# Side-chain replacements in a nanobody against an archaeal nucleotidyltransferase domain protein

The target is an archaeal protein containing a polymerase beta nucleotidyltransferase domain. Its site combines a helical face bearing aromatic side chains with a neighbouring strand and several acidic residues.

Target sequence: MNKEKIEQDLEFLKSDEKVLSILVFGSTVKGNTNEKSDIDICIVAPEKKPWKVLKKIYSNVNTEKKNYDVHTFEELSLRLKHRVMENHTPIWIRNKRKLEEYFYKYRKLWQDQAKARGVA

Starting nanobody (VHH): EVQLVESGGGLVQPGGSLRLSCAASGFTRRSNYMHWVRQAPGKGLEWIGRIRGSYSTSYAPSLKSLVTISRDNSKNTLYLQMNSLRAEDTATYYCVRVTYEPGGKVKIHWGQGTTVTVSS

Predicted structure:
Amino acid sequence: MNKEKIEQDLEFLKSDEKVLSILVFGSTVKGNTNEKSDIDICIVAPEKKPWKVLKKIYSNVNTEKKNYDVHTFEELSLRLKHRVMENHTPIWIRNKRKLEEYFYKYRKLWQDQAKARGVA
Amino acid sequence: EVQLVESGGGLVQPGGSLRLSCAASGFTRRSNYMHWVRQAPGKGLEWIGRIRGSYSTSYAPSLKSLVTISRDNSKNTLYLQMNSLRAEDTATYYCVRVTYEPGGKVKIHWGQGTTVTVSS
């Protein structure tokens, strides 16, 4: 995985103050990728609707050519949100404190749901 | 040229199920990303989900348990299965495809939409 190339391809997101971070997750983070596997990218943008984020990315990056599988954090199920929070490679973070405060909300939700299911 | 034609909309009772189809033509050359997006009367666009290839799906969290996106590559057709329909699911449903022309120009292709009305 080439962090610098991914950051360069997605640099246009840095000018949008509503975007908190760009993360890589999934098998790419664990080093289990084949050469032809997608790179799973997660955009954290709490105040933007998913389609607006995805549309902007598609308009600026040929995700098909780059094998980028782009997600917004806000569209993910709580289970997938938890996986991303626990295991990712940060490409870029606007404000580390704000991101951790935002993640804390979902970590607490995950813990509360895990206690309800007896999986704490 | 890419053409998208949705069908399968209509009137359905609350609690019912409906399968929408999107016939695609004009050939995709690289990636198979296709999306479903809907617009309720007087509301903005709402992203439902997407499929890449035959099996890689992602859904809006609020809809994940209610919808399934699938594809029949032999018929070049995208499907949206909707279950447990409610009045708030009344909307025009669109399939959407993003393509890239030589020189990197992006095109976002929309179907004409198919209308689903959920009413008793």
């Amino acid at each position: 995985m080439n962090k610098e190339k991914i950051e360069q391809d997605l640099e246009f997101l840095k000018s949008d103050e509503k975007v908190l971070s760009i993360l890589v997750f999934g098998s790419t983070v664990k080093g289990n990728t084949n050469e032809k596997s997608d790179i799973d990218i997660c955009i954290v943008a709490p105040e933007k609707k998913p389609w607006k984020v995805l549309k902007k990315i598609y308009s600026n990056v040929n995700t098909e050519k780059k094998n980028y599988d782009v997600h917004t954090f806000e569209e993910l199920s709580l289970r997938l949100k938890h996986r991303v929070m626990e295991n990712h490679t940060p490409i870029w973070i606007r404000n580390k404190r704000k991101l951790e405060e935002y993640f804390y909300k979902y970590r607490k939700l995950w813990q509360d749901q895990a206690k309800a299911r007896g999986v704490a | 040229e890419v053409q998208l034609v949705e069908s399968g909309g209509g009137l359905v009772q609350p609690g019912g199920s409906l399968r929408l189809s999107c016939a695609a033509s004009g050939f995709t050359r690289r990636s198979n990303y296709m999306h479903w997006v809907r617009q309720a009367p007087g509301k903005g666009l709402e992203w439902i989900g997407r499929i890449r290839g035959s099996y890689s799906t992602s859904y809006a969290p609020s809809l994940k348990s209610l919808v399934t996106i699938s594809r029949d590559n032999s018929k070049n057709t995208l499907y949206l299965q909707m279950n447990s329909l409610r009045a708030e699911d009344t909307a025009t449903y669109y399939c959407v495809r993003v393509t890239y022309e030589p020189g990197g120009k992006v095109k976002i292709h929309w179907g004409q939409g198919t209308t689903v009305t959920v009413s008793s």

Structures and binding outcomes here are all computed, and none of these binders has been made or tested. Numbering runs sequentially along each chain rather than following an antibody scheme. Each trial alters the baseline, meaning the best design so far.

## Trial 1: tyrosine in place of Arg52

Benchmarked against the baseline, the Tyr52 variant ranks lower for predicted binding. Arg52 in CDR2 forms a salt bridge with target Asp38, which neutral tyrosine cannot do. The variant has no reliable pose, so blaming the lost charge is an inference.

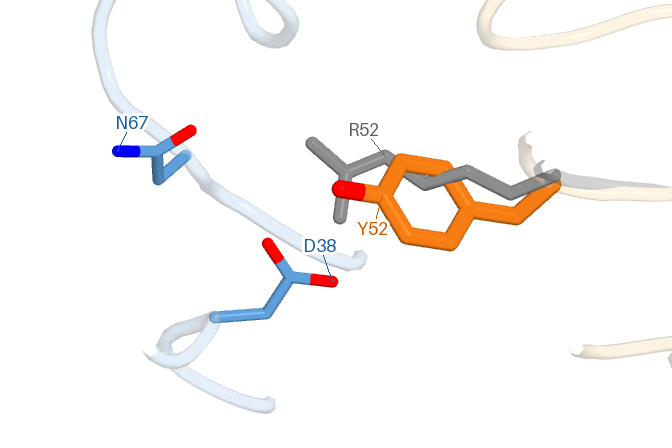
Tyrosine (orange) in place of Arg52 (gray), overlaid on the baseline pose, with target Asp38 and Asn67 (blue). These views use one predicted model apiece and draw its polar contacts as dashes; the discussion ignores those that don't recur across predictions.

## Trial 2: isoleucine in place of Val106

The Ile106 variant's predicted affinity decreases. Val106 in CDR3 rests against target Tyr58 and Ser59. An extra carbon may crowd that spot, although isoleucine's placement is uncertain.

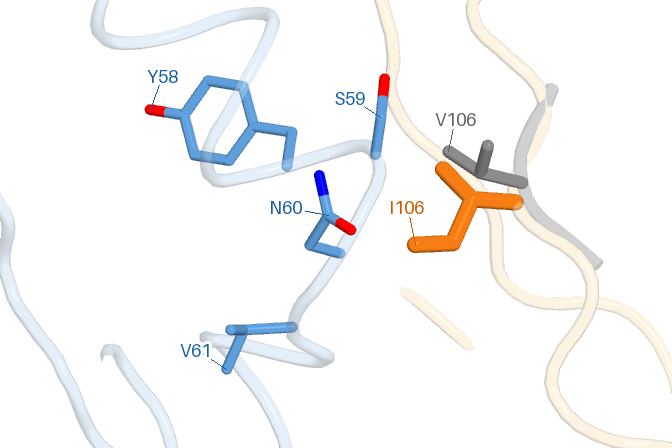
Isoleucine in place of Val106, with target Tyr58 and Ser59.

## Trial 3: threonine in place of Arg52

With threonine at 52, modelled binding is reduced. No dependable pose emerges, but two very different neutral replacements now point to the value of the salt bridge to target Asp38.

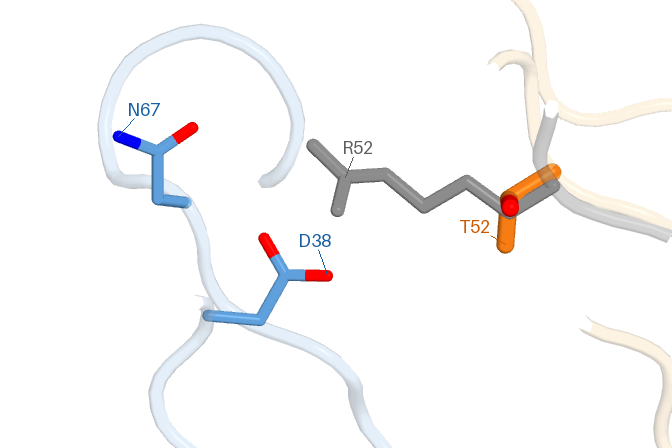
Threonine in place of Arg52, overlaid on the baseline pose, with target Asp38 and Asn67.

## Trial 4: leucine in place of Tyr100

The computed verdict on Leu100 is a loss. Tyr100 in CDR3 hydrogen-bonds to the backbone of target Tyr58 and Val61, and lies against both and Asn62. Leucine's position is unresolved, but its side chain cannot form such bonds.

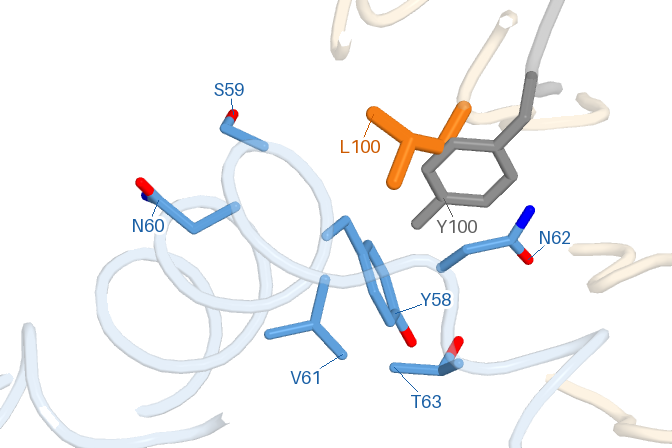
Leucine in place of Tyr100, with target Tyr58, Val61 and Asn62.

## Trial 5: leucine in place of His35

Against the baseline, the Leu35 variant ranks lower for predicted binding. His35 in CDR1 touches target Trp51 and Tyr58, hydrogen-bonding to the latter. The variant cannot be placed reliably; losing a flat, polar ring may be the cause.

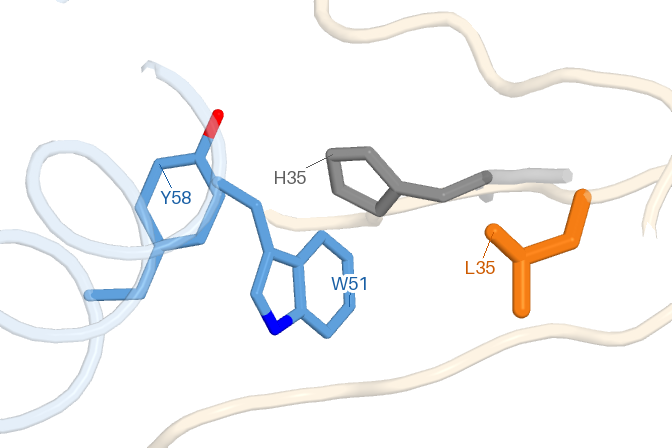
Leucine in place of His35, with target Trp51 and Tyr58.

## Trial 6: threonine in place of Tyr100

The Thr100 variant's expected affinity drops. Its geometry is uncertain, but threonine's hydroxyl probably sits on too short a side chain to reach the target backbone as tyrosine's does.

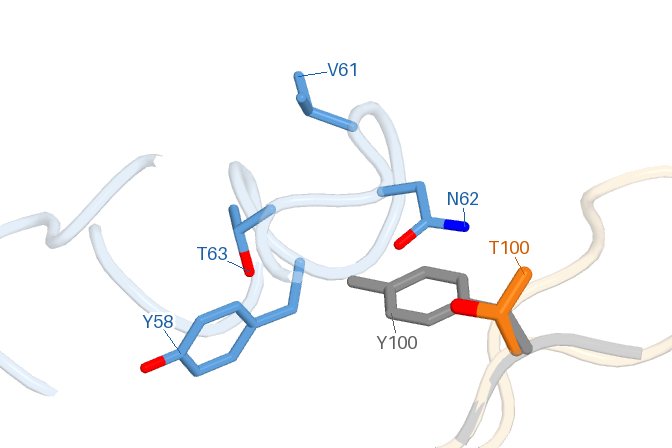
Threonine in place of Tyr100, with target Tyr58, Val61 and Asn62.

## Trial 7: tryptophan in place of Val96

Following this replacement, predicted binding is essentially unaltered. Val96 in CDR3 contacts target Trp51, and tryptophan adds target Tyr58. Elsewhere, binder Ser31 gains a hydrogen bond to target Glu64, binder Tyr33 gains one to the backbone of target Tyr68, and binder Leu45 meets Trp51.

However, binder His35 loses its contact with Trp51 and its bond to Tyr58. The changes seem to cancel, and valine stays.

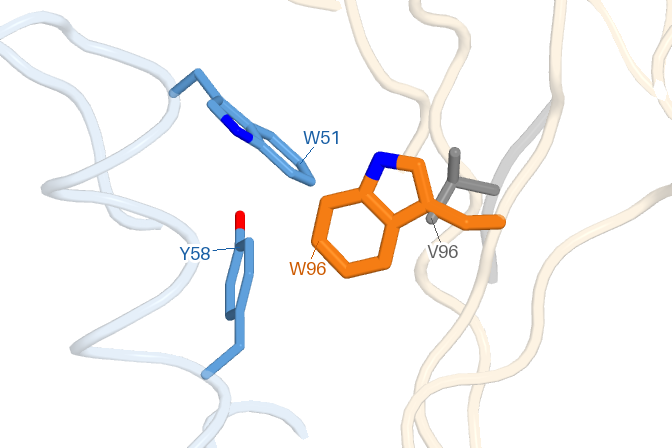
Tryptophan in place of Val96, with target Trp51 and Tyr58.

## Trial 8: histidine in place of Arg50

For His50, the predicted verdict is a loss. Arg50 in CDR2 forms a salt bridge with target Asp69 and hydrogen-bonds to target His71 and the Val70 backbone. Histidine yields no trustworthy pose and likely lacks the reach and charge for this network.

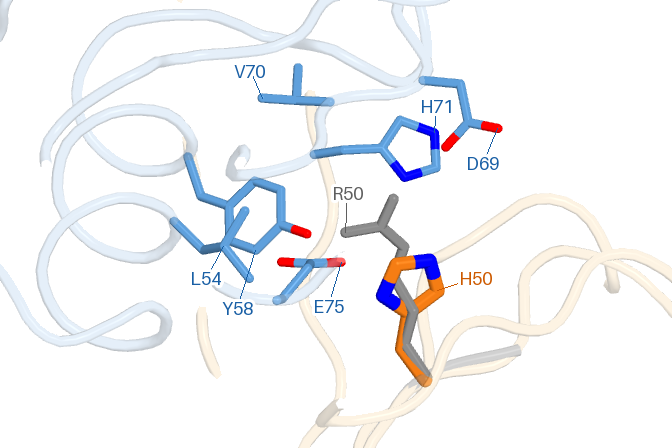
Histidine in place of Arg50, overlaid on the baseline pose, with target Asp69, Val70 and His71.

## Trial 9: tryptophan in place of Tyr100

Compared with the baseline, the Trp100 variant ranks far higher for predicted binding. Tryptophan keeps the hydrogen bonds to the backbone of target Tyr58 and Val61, still lies against Tyr58 and Asn62, and trades packing with Val61 for Glu64. Its broader ring plausibly covers this surface better while still offering a hydrogen-bond donor. This variant becomes the baseline.

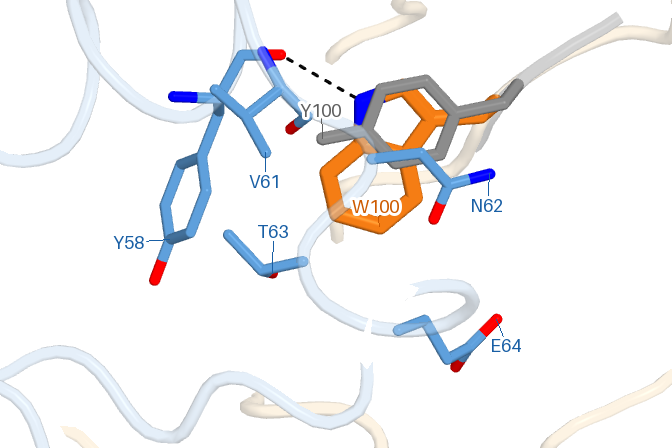
Tryptophan in place of Tyr100, with target Tyr58, Val61, Asn62 and Glu64.

## Trial 10: glutamine in place of Ile108

The Gln108 variant's computed affinity falls sharply. Ile108 in CDR3 leans on target Lys55, whose side chain is largely hydrocarbon. A polar amide may suit that contact poorly, though no firm pose confirms this.

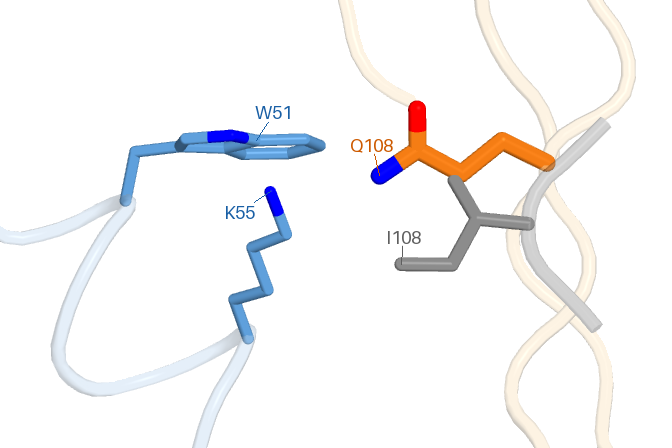
Glutamine in place of Ile108, with target Trp51 and Lys55.

## Trial 11: histidine in place of Ser58

With histidine at binder position 58, modelled binding is about unchanged. This CDR2 serine touches and hydrogen-bonds to target Glu75. Histidine keeps the contact but bonds to target His71 instead, apparently an even trade. Serine stays.

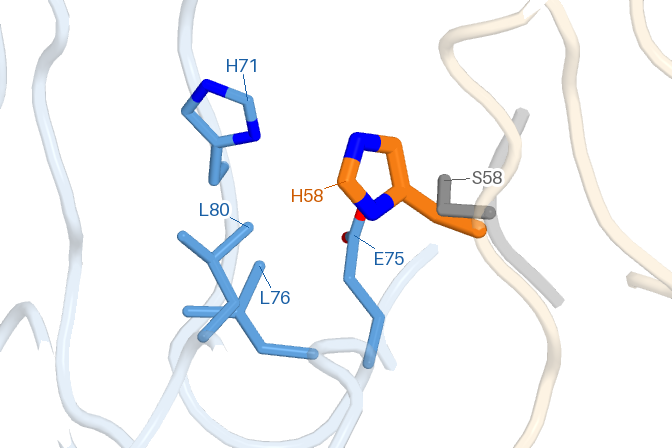
Histidine in place of Ser58, with target His71 and Glu75.

## Trial 12: tyrosine in place of Arg50

The computed verdict on Tyr50 is a large loss. In the current baseline, Arg50 pairs with target Glu75, touches Leu54, and hydrogen-bonds to Tyr58 and the Val70 backbone. The variant's pose is unsettled, but a rigid, neutral ring seems unlikely to reproduce those target contacts.

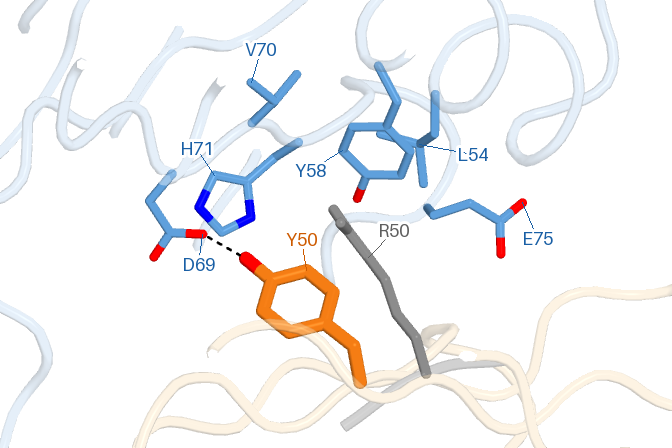
Tyrosine in place of Arg50, with target Leu54, Tyr58, Val70 and Glu75.

## Trial 13: histidine in place of Trp100

Set against the baseline, the His100 variant ranks far lower for predicted binding. It touches only target Asn62, giving up both backbone hydrogen bonds and the packing against target Tyr58 and Glu64. Aromatic character alone appears insufficient without reach.

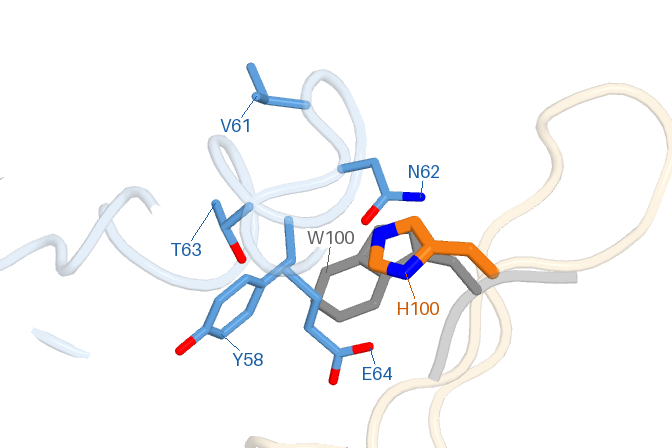
Histidine in place of Trp100, with target Tyr58, Val61, Asn62 and Glu64.

## Trial 14: threonine in place of Arg50

The Thr50 variant's predicted affinity decreases steeply. It has no convincing pose, and short, uncharged threonine presumably cannot span target Tyr58, Val70 and Glu75 as arginine does.

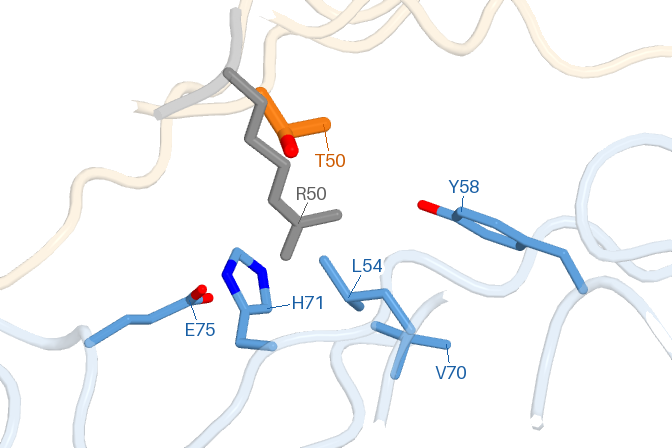
Threonine in place of Arg50, with target Tyr58, Val70 and Glu75.

## Trial 15: alanine in place of Val106

After this replacement, expected binding is roughly unaltered. Alanine only grazes target Tyr58 and Ser59, so valine's closer contact apparently adds little. Given the isoleucine result, this position seems to tolerate trimming better than growth. Valine stays.

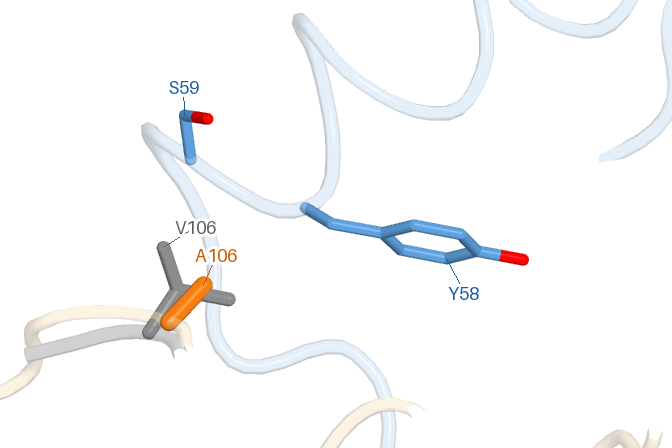
Alanine in place of Val106, with target Tyr58 and Ser59.

## Trial 16: lysine in place of Val96

For Lys96, the modelled verdict is a heavy loss. Valine and tryptophan both give target Trp51 a nonpolar neighbour. Lysine cannot be placed with confidence, but burying its charge there would probably be costly.

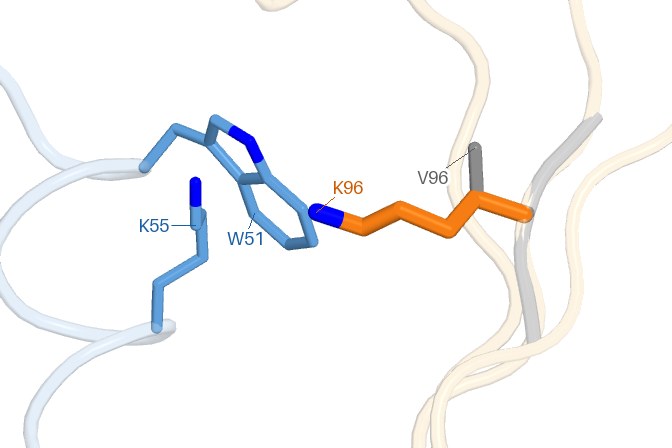
Lysine in place of Val96, overlaid on the baseline pose, with target Trp51 and Lys55.

## Trial 17: phenylalanine in place of Ile108

Benchmarked against the baseline, the Phe108 variant ranks higher for predicted binding. Phenylalanine keeps the contact with target Lys55 and adds target Trp51 and Tyr58, while binder Val96 loses touch with Trp51. The added aromatic packing likely outweighs that loss, and the replacement is kept.

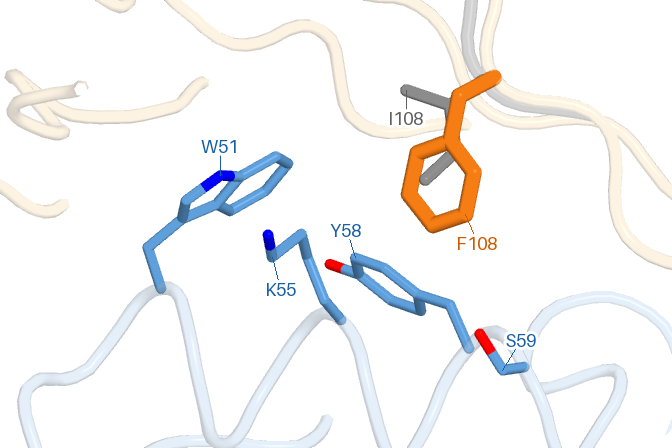
Phenylalanine in place of Ile108, with target Trp51, Lys55 and Tyr58.

## The resulting design

The best design has tryptophan in place of Tyr100 and phenylalanine in place of Ile108. It ranks far above the start for predicted binding, with moderate confidence in its modelled interface.

Final sequence: EVQLVESGGGLVQPGGSLRLSCAASGFTRRSNYMHWVRQAPGKGLEWIGRIRGSYSTSYAPSLKSLVTISRDNSKNTLYLQMNSLRAEDTATYYCVRVTWEPGGKVKFHWGQGTTVTVSS

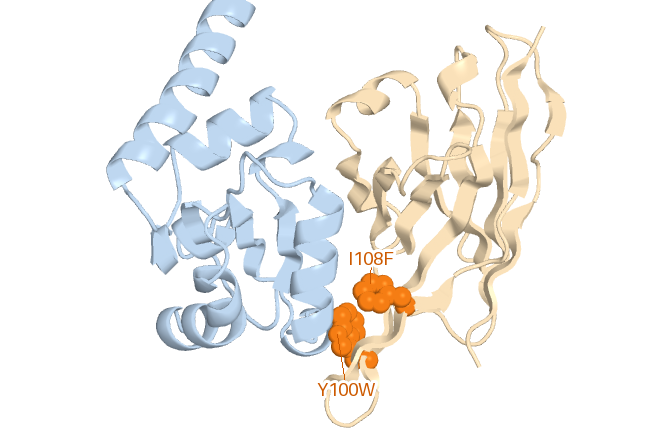
The final complex, with the target pale blue, the binder pale orange, and binder Trp100 and Phe108 as orange spheres.

## What this target wants from a binder

The predictions favor large CDR3 aromatics around target Tyr58: tryptophan at 100, which combines broad packing with bonds to the target backbone, and phenylalanine at 108, which also reaches target Trp51 and Lys55. Binder His35, Trp47 and Val98 complete the cover of this helical face.

They also favor long, positive side chains opposite the acidic residues. In the final model, binder Arg50 pairs with target Glu75, and binder Arg52 with target Asp38 and Asp69. Binder Arg29 pairs with target Glu64, though no trial probes it.

There is some latitude, without predicted gain, for histidine at binder position 58, tryptophan at 96 and alanine at 106. The predictions argue against giving up Arg50 or Arg52, smaller side chains at 100, leucine at 35, isoleucine at 106, lysine at 96 and glutamine at 108.